Student: The target is a phage protein with this sequence: MDELVQDFKDMEKIDHTSEDSYIEKLLKRSYEKLQRDYGKFDIDKNLIGRELVLNRARYAYQDLLEYFNENYRVDLIDFGISLVEVEDDEETI

The starting minibinder has this sequence: SITPRQARRVNRKMRNVLRRLRRGVAQKNDLEDSDDFDQDEFDAIIRRMLRIVRDGKRDILREAERYGGRELYRKYRPVFNRIIRRLQ

Co-folded model of the target and the binder:
């Protein structure tokens, strides 16, 4: 989480700590929302999901959250596809 | 109940649907990177993807149900519904 907060601050060019608790809250809410809507994922292994969490939190921080789903429509589709697990039909002898 | 061969057939169809959807995402990305973005072309990509997932949902879920593959049905139905919602 601390690394994610720093990534957010770098993205928004924030160089102070006065909003770190608020930023962390936005990031946690975004992560929980995406997992509720699409399924659980590891934020450190799923780079598409990590970027979506950061950008959803950014939209919330800028008071633009109502535009997030439309602006990221195809990215959210790509993310949803990335979480689908289909068993291989190939076996090693 | 579903046989291993029947399950593999369903899963191959699912992989094909996902591959075709990923190609649509790639086509959208190429369009957005171009200097000549065309909203009508973008909308056509989305409509094609919607056809793919709707046809895939009907075919794959019907086949899983016919085979008695309840596990595969319950696994894939929400996936199709989430993708359809985003494409509409």
């Amino acid at each position: 989480m601390d690394e994610l907060v720093q990534d957010f601050k770098d993205m928004e060019k924030i160089d102070h700590t006065s909003e770190d608790s608020y930023i962390e809250k936005l990031l946690k809410r975004s992560y929980e929302k995406l997992q509720r809507d699409y399924g659980k994922f590891d934020i450190d292994k799923n780079l598409i999901g990590r970027e979506l969490v950061l950008n959803r939190a950014r939209y919330a921080y800028q008071d633009l959250l109502e535009y997030f789903n439309e602006n990221y429509r195809v990215d959210l589709i790509d993310f949803g596809i990335s979480l689908v697990e289909v068993e291989d039909d190939e076996e090693t002898i | 109940s579903i046989t291993p061969r029947q399950a593999r057939r369903v899963n191959r169809k699912m992989r094909n649907v996902l591959r075709r959807l990923r190609r649509g995402v790639a086509q959208k990305n190429d369009l957005e990177d171009s200097d000549d973005f065309d909203q009508d072309e973008f909308d056509a990509i989305i409509r094609r993807m919607l056809r793919i997932v709707r046809d895939g949902k009907r075919d794959i879920l019907r086949e899983a149900e016919r085979y008695g593959g309840r596990e595969l049905y319950r696994k894939y139905r929400p996936v199709f519904n989430r993708i359809i919602r985003r494409l509409q």

Tutor: All the structures and binding outcomes we discuss are computed predictions, and none comes from an experiment.

Student: The first candidate changes the binder from R to Q at position 22 and R to M at position 86. Is binding increased, decreased or unchanged?

Tutor: Predicted binding is increased, so this becomes the parent sequence, the best so far and the base for further mutations. On binder helix 3, R86 forms a salt bridge with target D37, hydrogen-bonds to Y38 and touches I77, whereas M86 rests against target Y38 and G80. On helix 1, Q22 keeps little of the arginine's contact with target I81. A nonpolar side chain may suit position 86, but the two effects cannot be separated.

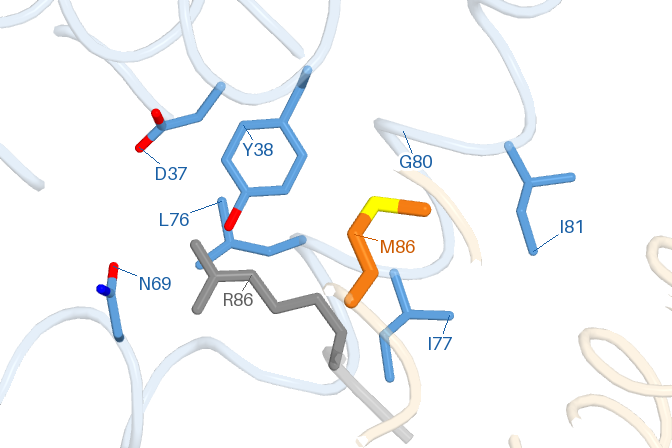
R to M at position 86 near target D37, Y38, I77 and G80, with the old side chain gray, the new one orange and target residues blue. Only one of the repeated predictions is pictured each time, with dashes for its possible hydrogen bonds; some don't hold up in repeat predictions, and the text doesn't count them.

Student: Suppose P to I at position 4 and Y to H at position 76 are present. Is this a poorer binder?

Tutor: Yes, a far poorer one in the prediction. In the parent sequence, P4 touches target I93, and Y76 grazes target E85, V86 and E87. The candidate cannot be placed reliably on the target, leaving no contacts to show which mutation matters.

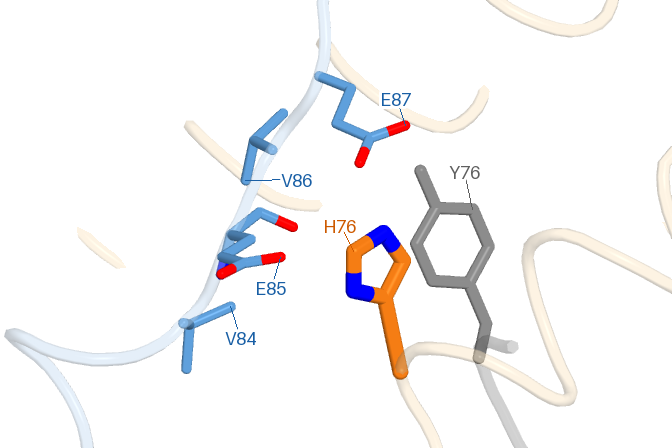
Y to H at position 76, beside target residues V84 to E87.

Student: Should I prioritize R to Y at position 82 when choosing binders to make?

Tutor: No, predicted binding falls. R82 lies against target D37 and Y38. The tyrosine keeps Y38 and hydrogen-bonds to the backbone of target G80, but leaves D37, while binder K28 loses its salt bridge to target D78. A positive charge near the acidic D37 may be worth more than the new bond.

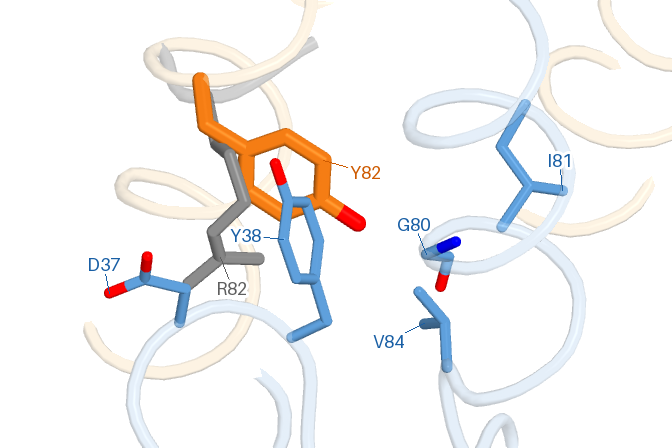
R to Y at position 82 near target D37, Y38 and G80, with the old binder overlaid on the new pose.

Student: How does I to L at position 83 alter recognition of the target?

Tutor: Modelled recognition improves, and the mutation joins the parent sequence. I83 contacts target V84, while L83 reaches both I81 and V84, and binder M86 now meets target I77. Leucine branches farther from the backbone, which probably fits this hydrophobic patch better.

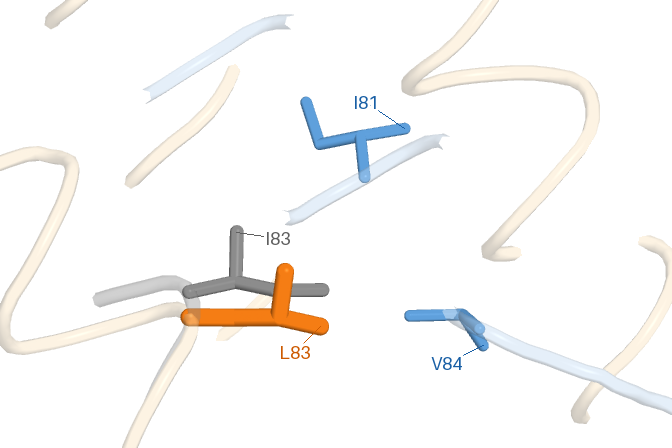
I to L at position 83, with target I81 and V84.

Student: How would you classify the effect of V to L at position 25 with R to E at position 82?

Tutor: Predicted binding is greatly decreased. V25 ordinarily touches target I81, and R82 touches target D37 and Y38, but no dependable complex emerges for this candidate. Glutamate may repel D37, although crowding by the larger leucine could also contribute.

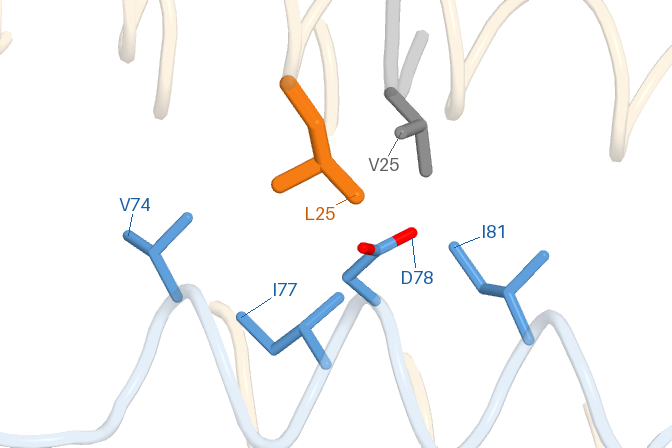
V to L at position 25, near target V74, I77, D78 and I81.

Student: With L to R at position 18 and R to Y at position 85, would the binder be poorer?

Tutor: Yes, it is predicted to be poorer. R18 keeps the leucine's contact with target V84 and adds a hydrogen bond to its backbone. Y85 leans on target D37, which R85 only skims. These added contacts don't explain the decline, though placing a charge beside a hydrophobic patch may be costly.

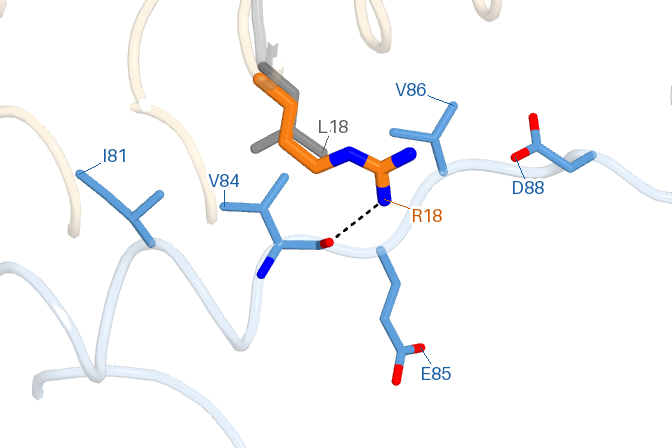
L to R at position 18, near target I81, V84 and V86.

Student: Does a candidate with N to H at position 29, Y to R at position 76 and M to H at position 86 deserve priority?

Tutor: No, computed binding falls sharply. H29, like N29, hardly reaches the target, and R76 makes fuller contact with target V86 than the tyrosine does. H86 keeps target Y38 but loses the methionine's contacts with I77 and G80. That lost packing is a plausible cause, but no mutation is isolated here.

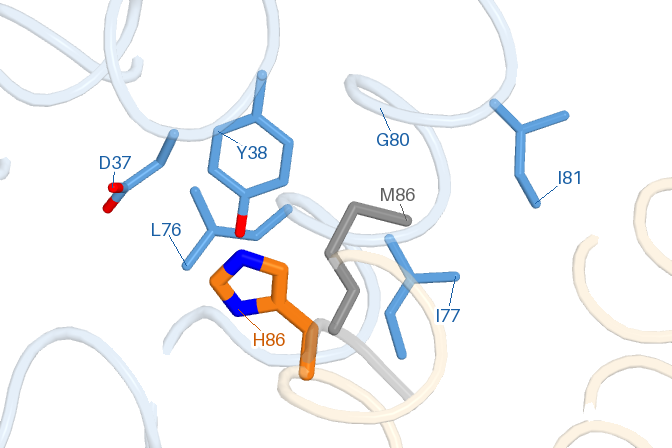
M to H at position 86, near target Y38, I77 and G80.

Student: What does N to W at position 29 do to recognition?

Tutor: Predicted recognition is about the same, so the parent sequence keeps N29. The asparagine brushes target V74 and D78, while tryptophan lies against V74 and D75. Elsewhere, binder R15 gains a salt bridge to target D89 and binder K28 loses one to D78, so gains and losses may cancel.

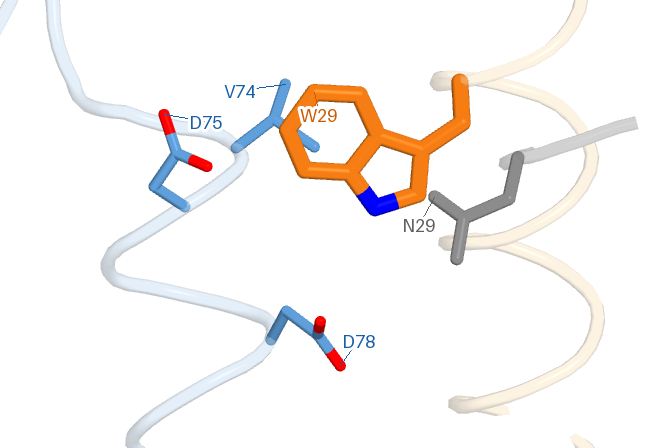
N to W at position 29, with target V74, D75 and D78.

Student: Does Q to E at position 88 increase binding, decrease it or leave it unchanged?

Tutor: It is essentially unchanged in the model, and Q88 stays. This last residue of the binder has a backbone hydrogen bond to target R73, which the glutamate scarcely touches. The added negative charge finds no salt bridge there.

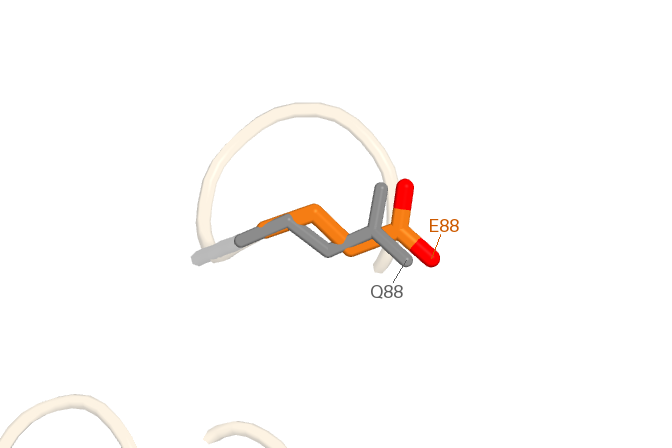
Q to E at position 88, with no target residue near enough to be drawn.

Student: Suppose the binder carries L to Y at position 87. Would it bind less well?

Tutor: Yes, it is expected to bind far less well. L87 sits against target I77 and makes a backbone hydrogen bond to R73. With tyrosine, the binder's placement becomes uncertain, so it is only an inference that the ring is too bulky or its hydroxyl too polar.

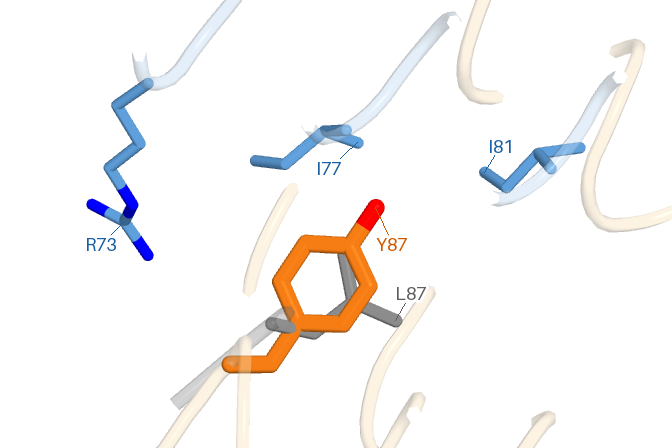
L to Y at position 87, overlaid on the earlier pose near target R73, I77 and I81.

Student: Should I prioritize M to Y at position 49?

Tutor: No, modelled binding falls. From binder helix 2, M49 just reaches target I81, while tyrosine makes fuller contact with target I77. The contacts don't account for the result; perhaps the ring disturbs packing between the binder's own helices.

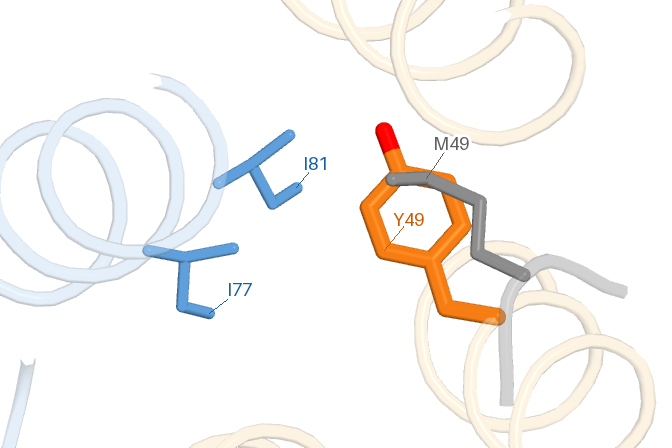
M to Y at position 49, with target I77 and I81.

Student: How does E to L at position 32 affect recognition?

Tutor: It improves in the prediction, and L32 enters the parent sequence. Both side chains contact target V74, but leucine offers that valine a nonpolar partner in place of a charged one, a likely advantage. Binder R15 also regains a hydrogen bond to the backbone of target E87, though it does so in several poorer candidates too.

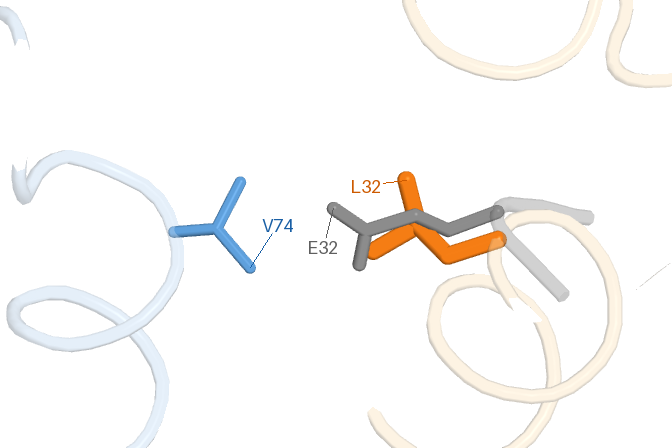
E to L at position 32, beside target V74.

Student: Classify the combined effect of R to D at position 15, Y to F at position 76 and R to Y at position 85.

Tutor: Predicted binding is greatly decreased, with no trustworthy bound arrangement. In the parent sequence, R15 touches target V86, hydrogen-bonds to the E87 backbone and forms a salt bridge with D89. Binder Y76 grazes that same loop, and R85 bonds to the backbone of target D37. Aspartate at position 15 could repel the acidic loop, but the other mutations may share the blame.

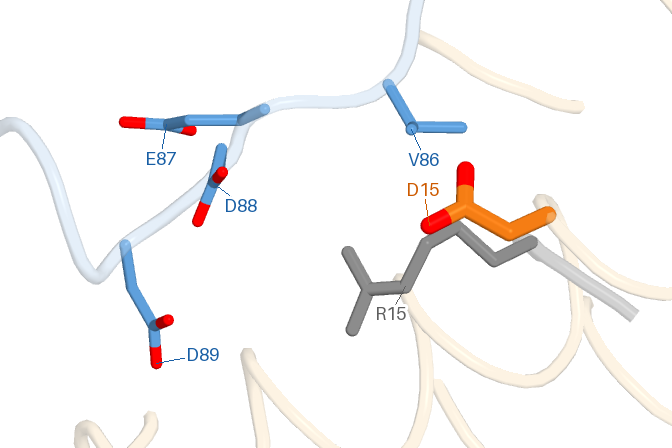
R to D at position 15, beside target residues V86 to D89.

Student: Would R to S at position 12, M to F at position 86 and L to I at position 87 make a poorer binder?

Tutor: No, a better one by prediction, and all three pass into the parent sequence. F86 keeps the methionine's contacts with target Y38, I77 and G80 and adds I81. S12 gives up the arginine's contact with target D89, and I87 touches target I77 more lightly than leucine does. The phenylalanine looks the likeliest contributor, though this candidate alone cannot establish that.

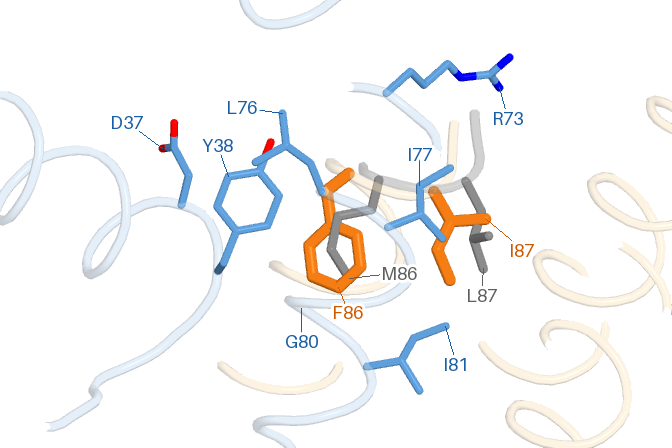
M to F at position 86 and L to I at position 87, near target Y38, R73, I77, G80 and I81.

Student: Is F to M at position 86 worth prioritizing on its own?

Tutor: No, predicted binding falls, so F86 stays. Methionine touches target Y38, G80 and I81 but loses I77. This single reversal isolates a benefit from phenylalanine, probably because its broad ring covers the patch more fully.

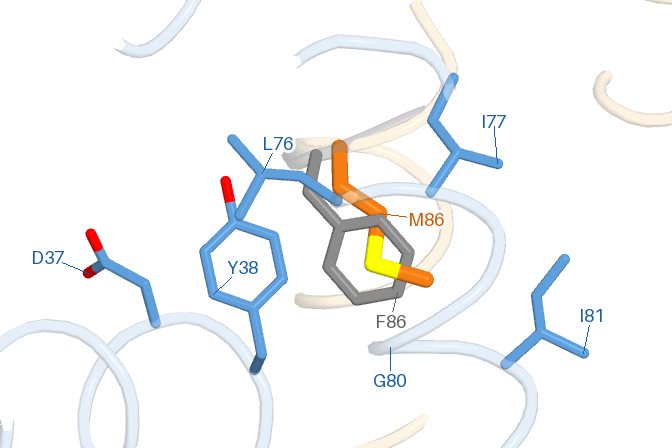
F to M at position 86, near target Y38, I77, G80 and I81.

Student: How do M to D at position 49 and K to N at position 75 alter recognition?

Tutor: Computed recognition becomes much worse, and the candidate has no reliable position on the target. The mutations remove K75, which forms a salt bridge with target E87, and put a charge where M49 approaches the hydrophobic target I81. Either could be responsible.

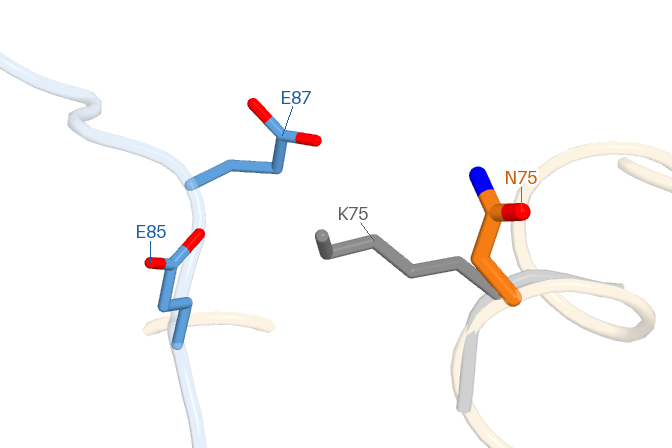
K to N at position 75, overlaid on the earlier pose near target E85 and E87.

Student: Which candidate ranks best overall?

Tutor: The current parent sequence, which has a confidently modelled interface and is predicted to bind far better than the start. It carries R to S at position 12, R to Q at position 22, E to L at position 32, I to L at position 83, R to F at position 86 and L to I at position 87.

Its sequence is: SITPRQARRVNSKMRNVLRRLQRGVAQKNDLLDSDDFDQDEFDAIIRRMLRIVRDGKRDILREAERYGGRELYRKYRPVFNRLIRFIQ

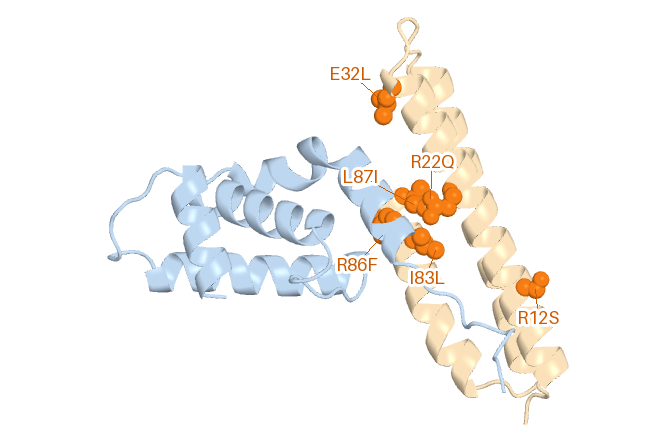
The whole final complex, with the target pale blue, the binder pale orange and side chains that differ from the start as orange spheres.

Student: What does this target want from a binder?

Tutor: The predictions favor nonpolar side chains along target V74, I77, I81 and V84. The best-supported binder choices are leucine at positions 32 and 83 and phenylalanine at 86, which also reaches target Y38. Binder L18, L21, F42 and V79 complete that surface.

Around it, they favor positive residues facing the target's acids: binder R15 with target D89, K28 with D78, K75 with E87, and R82 near D37. Of these, only R82 is examined by a single mutation.

They disfavor tyrosine at binder positions 49, 82 and especially 87. Acidic residues at 15, 49 or 82, arginine at 18, histidine at 86 and replacements of K75 or Y76 also warrant caution, although that evidence comes from combined mutations. The changes at 29 and 88 make little difference. Overall, the predictions reward side chains whose shape and polarity suit their patch more consistently than they reward extra contacts.